Mutations of an antibody Fv at a mixed polar and aromatic site

A binder for this site must cover hydrophobic side chains on exposed strands and a loop while accommodating the charged groups among them, which are costly to bury without a partner. The target is an Actinomycetes protein of the polyketide cyclase / dehydrase and lipid transport family. All structures and binding changes described here are computed, not measured in the laboratory.

Target sequence: MVDSTWICARPAVVAAIVADPANWRRWWPELDLEADELRGDKGVRWTVRPTASGESGSMEIWLEPAFDGVVLHYFLRVDAAGDRPMQRRRQTRLTHFHRRRAKGTFWALADQLDPSRTARIGAPR

Starting Fv: VH: QVQLVQSGAEVKKPGASVKVSCKASGYPFLAVTMNWVRQAPRQGLEWMGMILPSDGFTRYAQKFKDRVTMTRDTSTSTVYMELSSLRSEDTAVYYCARTSDRREGNFGILYWGQGTLVTVSS VL: DIVMTQTPLSLSVTPGQPASISCRSSESLLYSDGDTYLYWYLHKPGQPPQLLIYLASNRESGVPDRFSGSGSGTDFTLKISRVEAEDVGVYYCMQKLQGPPTFGGGTKVEIK

Co-folded model of the target and the binder:
Amino acid sequence: MVDSTWICARPAVVAAIVADPANWRRWWPELDLEADELRGDKGVRWTVRPTASGESGSMEIWLEPAFDGVVLHYFLRVDAAGDRPMQRRRQTRLTHFHRRRAKGTFWALADQLDPSRTARIGAPR
Amino acid sequence: QVQLVQSGAEVKKPGASVKVSCKASGYPFLAVTMNWVRQAPRQGLEWMGMILPSDGFTRYAQKFKDRVTMTRDTSTSTVYMELSSLRSEDTAVYYCARTSDRREGNFGILYWGQGTLVTVSS
Amino acid sequence: DIVMTQTPLSLSVTPGQPASISCRSSESLLYSDGDTYLYWYLHKPGQPPQLLIYLASNRESGVPDRFSGSGSGTDFTLKISRVEAEDVGVYYCMQKLQGPPTFGGGTKVEIK
């Protein structure tokens, strides 16, 4: 699954936040993540290590500089272990869960880093 | 395959508005930035603006900021560009064009629609 | 806005001969990630623009190897080692480092 979020902040500021392991543990407590590539201002790539349920794959944040900010691209691929296909209902449920969390996480980050968003909508939620 | 199919040619009078559609297929519509670029006769390419379909966020070139609106319909995977207060110098071919995705990894403007001729004449 | 300046405005080339197009940006296109955000496009009559070169020197998939891009900082060159009839059109450089993305004025390539 993929998602993209506009963040009105310098790429280096966003990059430092997404590269902080404390944030990964808060954002993705159920994922067993190993950073396999730190890309500075371009973002981070992770291996998603196998869980007891057999889910494994890769995750990536890719930062595109644009105007006065950055487009944060989020990629998550999670596959069933071995050559067994994941059940369609389970795949759909996991995709919806991860998409909702990605949107919530990165919209909250956008609100935190964009003073104009905070001024327009008042106090953070 | 990635396809961007635009609405047909339009003839408008000065002061009118035009709304060009761009229907996307063959890729994750919500995850990739869509651009609008135009070319007037005997002129070069001119970037007009972008939209991020996932949340509807837009940025416009300063020249068009007061006259352009870009929207999307996520149920039909369609992007729209509306240009108001048309002038004769707005006569051009208008393109929707998709930014590269993560697999392409270059941030370039990669896939282009076929173009929509908008003619503004009295 | 970053200004992109192309030279020459037009080229008339004998088939099989090389061609070279220059592009200069008003600011460096090198970003802190080590990439240079310069792109080359070909716009053939009756077709949409086609991406040829991305990030200054990388050939897009499906683009013939007779096309090459080079340069850094503010000075860039597109080379065609052997011009063919299908290469006719207008070539544009574009920067996508800063908003708005901006194009050069174009270089028309014709066959003699």
């Amino acid at each position: 699954m993929v998602d993209s979020t506009w963040i009105c902040a310098r790429p280096a500021v966003v990059a430092a936040i997404v590269a902080d392991p404390a944030n990964w543990r808060r954002w993705w407590p159920e994922l067993d993540l190993e950073a396999d590539e730190l890309r500075g201002d371009k973002g981070v790539r992770w291996t998603v290590r196998p869980t007891a349920s057999g889910e494994s794959g890769s995750m990536e944040i890719w930062l595109e500089p644009a105007f006065d900010g950055v487009v944060l691209h989020y990629f998550l691929r999670v596959d069933a272990a071995g050559d067994r296909p994941m059940q369609r209902r389970r795949q759909t449920r996991l995709t919806h869960f991860h998409r909702r969390r990605a949107k919530g996480t990165f919209w909250a980050l956008a609100d935190q880093l964009d003073p104009s968003r905070t001024a327009r909508i008042g106090a953070p939620r | 395959q990635v396809q961007l199919v635009q609405s047909g040619a339009e003839v408008k009078k000065p002061g009118a508005s035009v709304k060009v559609s761009c229907k996307a297929s063959g890729y994750p519509f919500l995850a990739v930035t869509m651009n609008w670029v135009r070319q007037a006769p005997r002129q070069g390419l001119e970037w007009m603006g972008m939209i991020l379909p996932s949340d509807g966020f837009t940025r416009y070139a300063q020249k068009f900021k007061d006259r352009v609106t870009m929207t999307r319909d996520t149920s039909t995977s369609t992007v729209y560009m509306e240009l108001s207060s048309l002038r004769s110098e707005d006569t051009a071919v208008y393109y929707c064009a998709r930014t590269s995705d993560r697999r392409e990894g270059n941030f370039g403007i990669l896939y282009w629609g076929q173009g929509t001729l908008v003619t503004v004449s009295s | 806005d970053i200004v992109m300046t192309q030279t020459p405005l037009s080229l008339s080339v004998t088939p099989g001969q090389p061609a070279s197009i220059s592009c200069r940006s008003s600011e460096s296109l090198l970003y802190s990630d080590g990439d240079t955000y310069l792109y080359w496009y070909l716009h053939k009559p009756g077709q949409p623009p086609q991406l040829l070169i991305y990030l200054a020197s990388n050939r897009e998939s499906g683009v013939p190897d007779r096309f090459s891009g080079s340069g850094s900082g503010t000075d860039f060159t597109l080379k065609i080692s052997r011009v063919e009839a299908e290469d006719v059109g207008v070539y544009y450089c574009m920067q996508k480092l800063q908003g708005p993305p901006t194009f050069g004025g174009g270089t028309k390539v014709e066959i003699k």

Binder residues are marked HC (heavy chain) or LC (light chain), and unmarked residues belong to the target. Numbering is sequential along each chain. Each step is compared with the template, the best design up to that point.

Step 1 introduces HC T99R in CDR-H3, where the threonine grazes Glu64. With this mutation, the complex is predicted to be less stable. The variant cannot be placed reliably; arginine may be too long for the space.

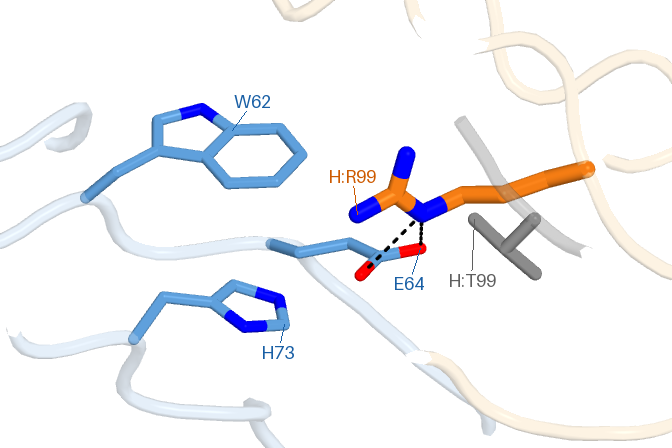
HC T99R near Trp62, Glu64 and His73, with the old side chain gray, the new one orange and target residues blue. In every panel, a dashed line is a polar contact in that particular model; the text counts only contacts that most of the models share.

Step 2 makes HC T58S at a CDR-H2 position with no persistent target contact. The mutation improves predicted affinity and enters the template. Serine makes no lasting contact either, but HC Thr33 gains a hydrogen bond to Glu64, and HC Ala31 meets Phe75 while losing its backbone bond to Ser4. The benefit is probably indirect, through a resettling of the loops.

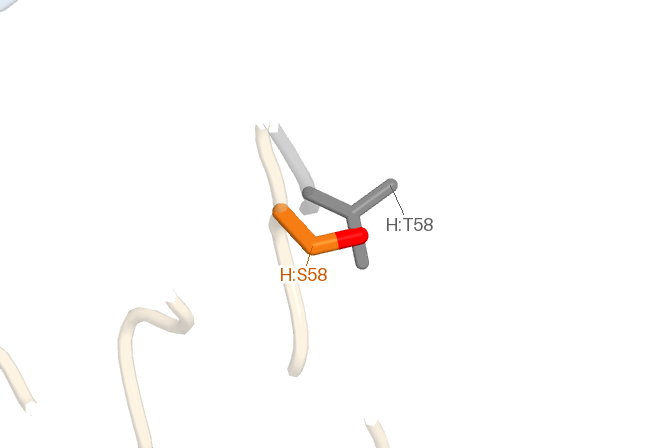
HC T58S, with no target residue close enough to show.

Step 3 combines HC L52Q with LC P100I. The CDR-H2 leucine lies against Ser4, Thr5 and Val71, and the CDR-L3 proline against Phe67. The modelled association deteriorates sharply, leaving no dependable binding geometry. A polar amide may suit the leucine's niche poorly, but the two effects are not separated here.

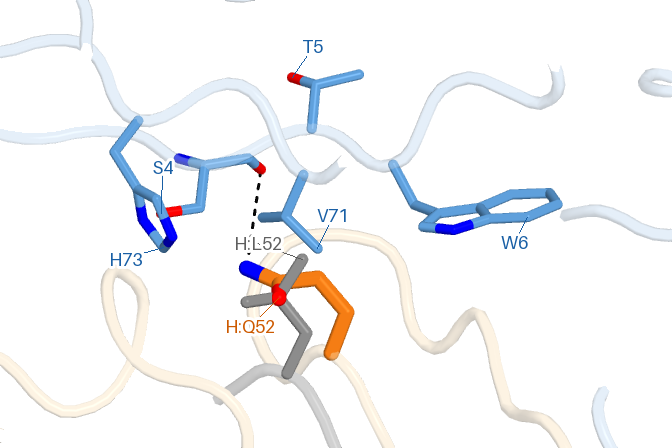
HC L52Q beside Ser4, Thr5, Trp6 and Val71.

In step 4, HC L52K alone replaces the leucine that covers Ser4, Thr5 and Val71. It appears to impair predicted binding severely. The new contacts are uncertain, though burying a charge against these strands is a plausible cost.

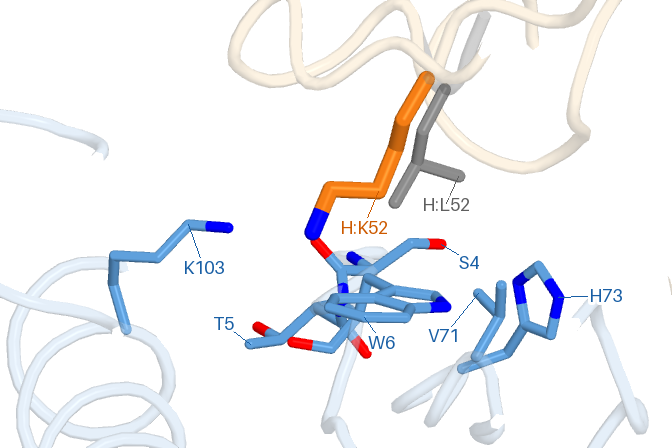
HC L52K, overlaid on the template's pose, near Ser4, Thr5, Val71 and Lys103.

Step 5, HC R59F, replaces a CDR-H2 arginine that touches Phe67 and forms a salt bridge with Asp68. The computed interaction roughly keeps the strength of the template, which is retained. Phenylalanine rests against Trp6 and Phe67, so aromatic packing may offset the lost ion pair.

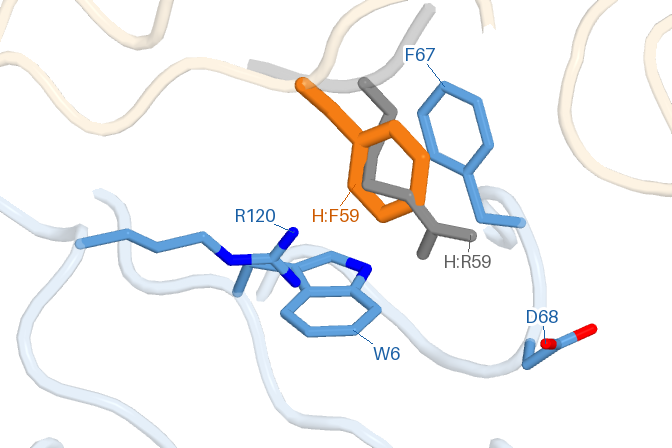
HC R59F among Trp6, Phe67, Asp68 and Arg120.

Step 6 pairs HC A31S with LC P100I. The CDR-H1 alanine contacts Val2 and Phe75 and bonds through its backbone to His73, while the proline contacts Phe67. Should the binder carry both, its affinity is expected to hold about steady, and neither is kept. The binder shifts, with the serine backbone bonding to Ser4 and isoleucine still on Phe67. New polar contacts, including HC Asp55 with Arg117, may balance the loss of the bond between HC Thr33 and Glu64.

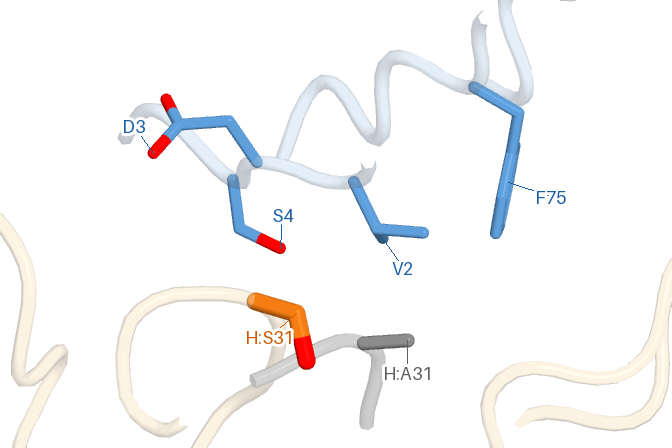
HC A31S near Val2, Asp3, Ser4 and Phe75.

Step 7 introduces HC S54R in CDR-H2, where serine hydrogen-bonds to Asp3 and the Ser4 backbone. Assuming this change, the modelled complex is less stable. No clear arrangement emerges, but arginine probably cannot reproduce the hydroxyl's short-range bonds.

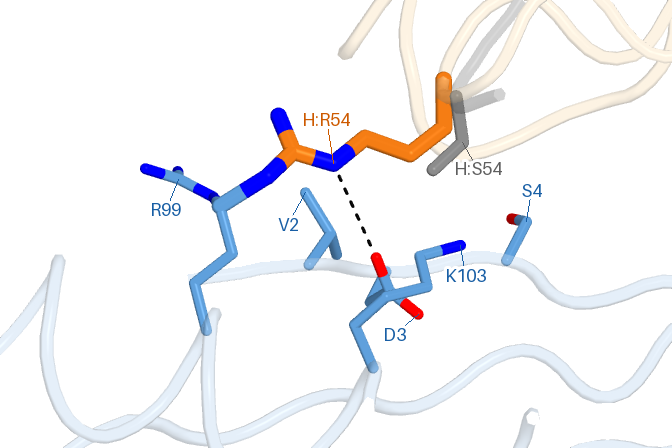
HC S54R near Asp3, Ser4 and Lys103.

Step 8, LC D35H, replaces the CDR-L1 aspartate that forms a salt bridge with Lys42. The mutation greatly weakens predicted affinity. Although its contacts are unresolved, a mostly neutral histidine is likely a poor partner for lysine.

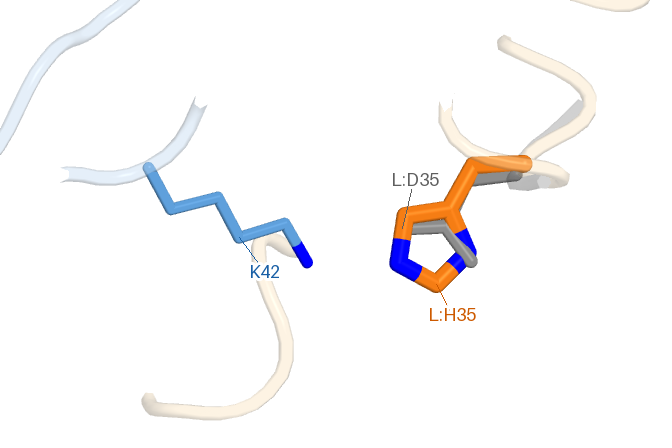
LC D35H, overlaid on the template's pose, beside Lys42.

Step 9 makes HC D55W in CDR-H2, where aspartate only brushes Ser4, Thr5 and Trp107. With tryptophan, the computed association deteriorates markedly, and the binder has no well-defined position. Either added bulk or lost charge could be responsible.

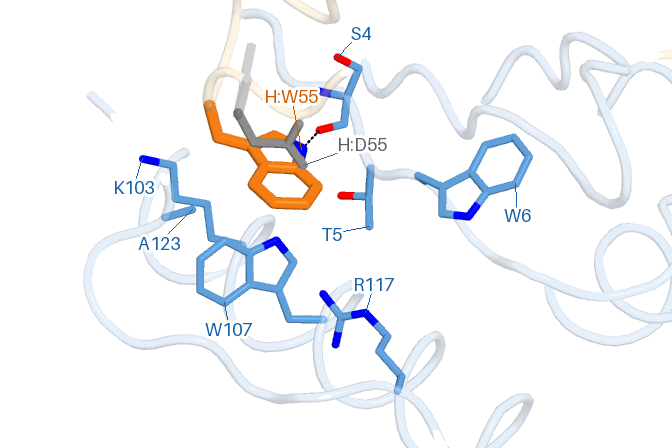
HC D55W near Ser4, Thr5, Lys103 and Trp107.

Step 10 joins HC D55F to HC T99N, altering the same lightly engaged aspartate and the threonine bordering Glu64. The pair appears to impair predicted binding severely. No trustworthy contacts are available; the result resembles step 9, but asparagine may also contribute.

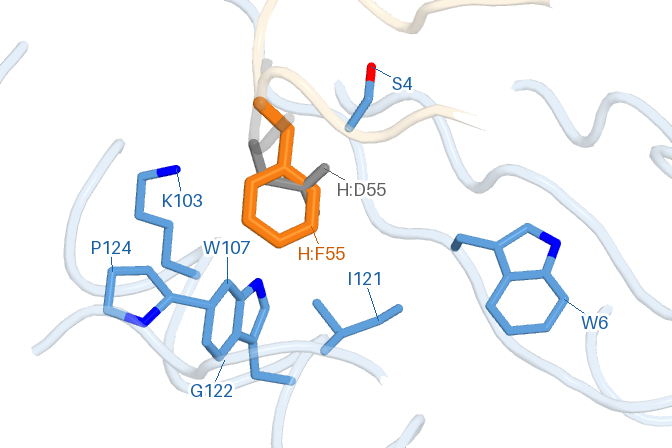
HC D55F near Ser4, Trp6, Lys103 and Trp107.

In step 11, HC T33F replaces the CDR-H1 threonine bonded to Glu64, and HC S54G replaces the serine bonded to Asp3 and Ser4. The modelled interaction loses strength against the template. Its geometry is uncertain, and the removal of either hydroxyl could explain the decline.

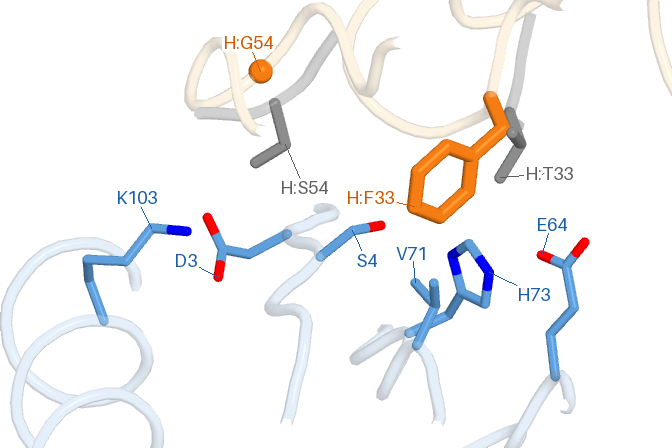
HC T33F and HC S54G, overlaid on the template's pose, with Asp3, Ser4 and Glu64.

Step 12, HC D55T, revisits the aspartate at the edge of Ser4, Thr5 and Trp107. With threonine there, affinity is expected to fall steeply, and no reliable placement results. Since a small neutral residue fares poorly too, the common cause may be the loss of negative charge near Lys103.

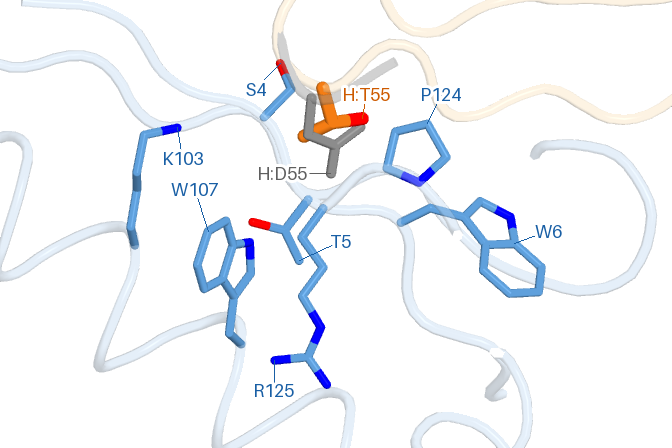
HC D55T near Ser4, Thr5, Lys103 and Trp107.

Step 13 introduces LC Y31N in CDR-L1, where tyrosine leans on Pro11. The complex is predicted to be more stable, and the mutation joins HC T58S in the template. Asparagine only skims Pro65, but LC Tyr37 now packs against that proline, HC Arg59 reaches Trp6, and HC Met50 moves from Phe67 to Ala66. Removing the ring may let the surrounding residues seat better.

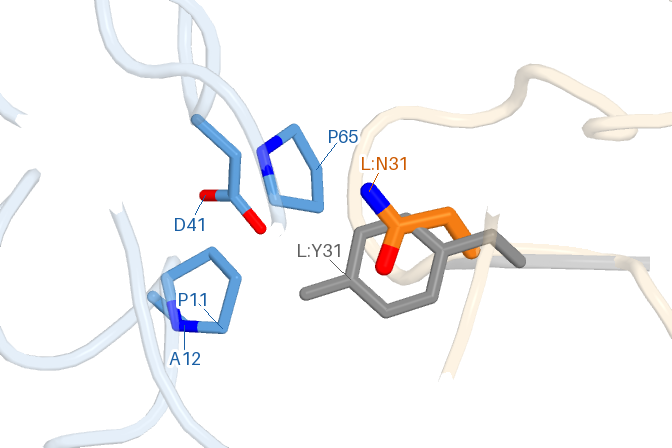
LC Y31N near Pro11, Ala12, Asp41 and Pro65.

Step 14 applies LC P100I alone to the proline resting on Phe67. This greatly weakens computed affinity. Isoleucine keeps that contact, but the binder shifts, separating HC Met50 from Ala66 and breaking a salt bridge between HC Asp55 and Lys103. Because the mutation is tolerated alongside HC A31S on the earlier template, its cost probably depends on whether other contacts compensate.

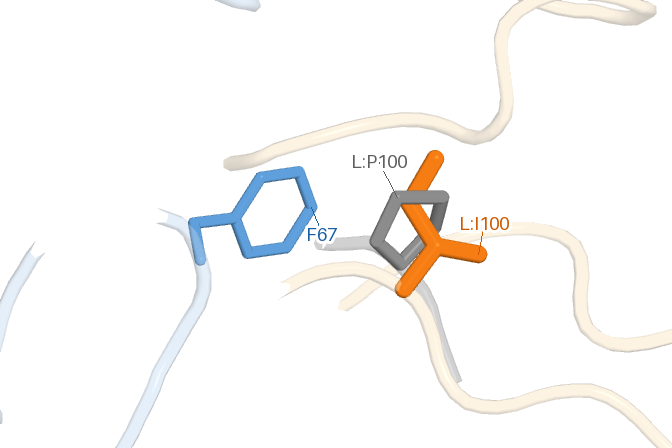
LC P100I beside Phe67.

Step 15 combines HC R102P with LC Y37F. The CDR-H3 arginine forms a salt bridge with Glu60 and lies against Trp62 and Phe75, while the CDR-L1 tyrosine contacts Pro65. The predicted association improves, and both mutations enter the template. Proline packs against His73 and Phe75, and phenylalanine retains the Pro65 contact. HC Arg103 now covers Trp62 and Phe75, HC Phe107 leaves Trp62, and the HC Gly105 backbone bonds to Lys42. Proline may favor a better-fitting loop shape, although neither mutation is tested alone.

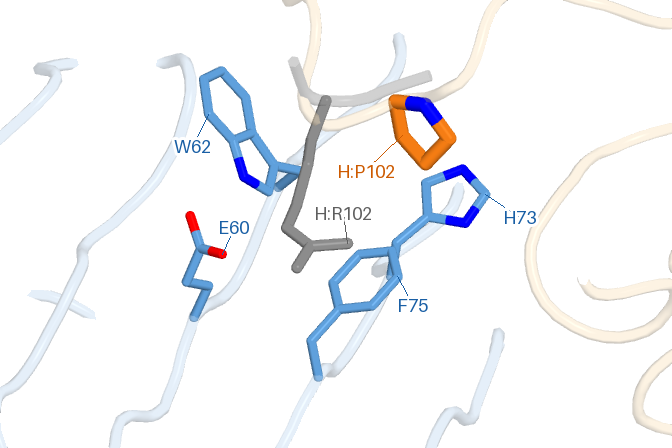
HC R102P among Glu60, Trp62, His73 and Phe75.

Step 16 makes HC L52Y, at a leucine now contacting Ser4, Thr5, Trp6 and Val71. It appears to impair modelled binding severely. Tyrosine hydrogen-bonds to Trp6 and still touches Val71, but packing against Ser4 and Thr5 disappears, as does the bridge from HC Asp55 to Lys103. Together with steps 3 and 4, this suggests a niche suited to leucine's size and nonpolar character.

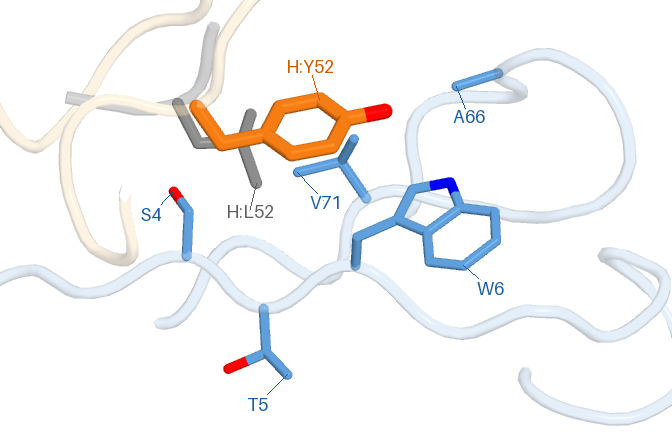
HC L52Y near Ser4, Thr5, Trp6 and Val71.

The best design is the step 15 variant, carrying HC T58S, HC R102P, LC Y31N and LC Y37F. It is predicted to bind far better than the starting Fv, and its interface is modelled with confidence.

Final Fv: VH: QVQLVQSGAEVKKPGASVKVSCKASGYPFLAVTMNWVRQAPRQGLEWMGMILPSDGFSRYAQKFKDRVTMTRDTSTSTVYMELSSLRSEDTAVYYCARTSDPREGNFGILYWGQGTLVTVSS VL: DIVMTQTPLSLSVTPGQPASISCRSSESLLNSDGDTFLYWYLHKPGQPPQLLIYLASNRESGVPDRFSGSGSGTDFTLKISRVEAEDVGVYYCMQKLQGPPTFGGGTKVEIK

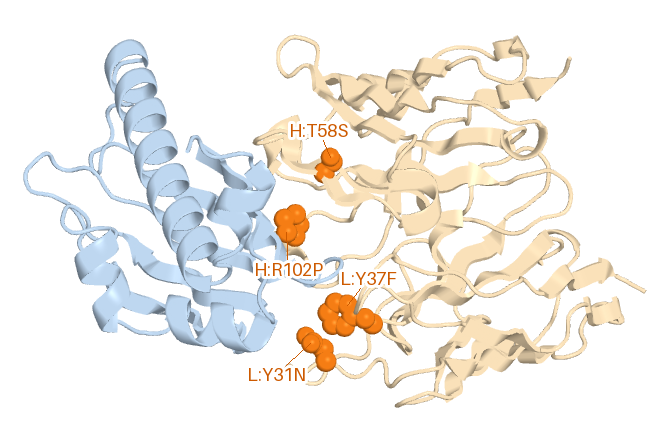
The final complex, with the target pale blue, the binder pale orange and side chains that differ from the start as orange spheres.

The predictions favor a closely fitted nonpolar center, with leucine at HC 52 against the strands and HC Trp47, HC Met50, HC Phe107, LC Phe37 and LC Pro100 along the stretch from Leu63 to Phe67. Around it, they favor small hydroxyl side chains at HC 54 for Asp3 and Ser4 and, less certainly, at HC 33 for Glu64, which also pairs with LC Lys96. Aspartates are preferred at HC 55 and LC 35, opposite Lys103 and Lys42.

Smaller polar residues are favored at HC 58 and LC 31, as is proline at HC 102 when combined with phenylalanine at LC 37. HC 59 accepts either arginine or phenylalanine. The predictions argue against neutralizing either aspartate, placing a charged or bulky aromatic residue at HC 52, introducing arginine at HC 54 or HC 99, and substituting isoleucine alone at LC 100.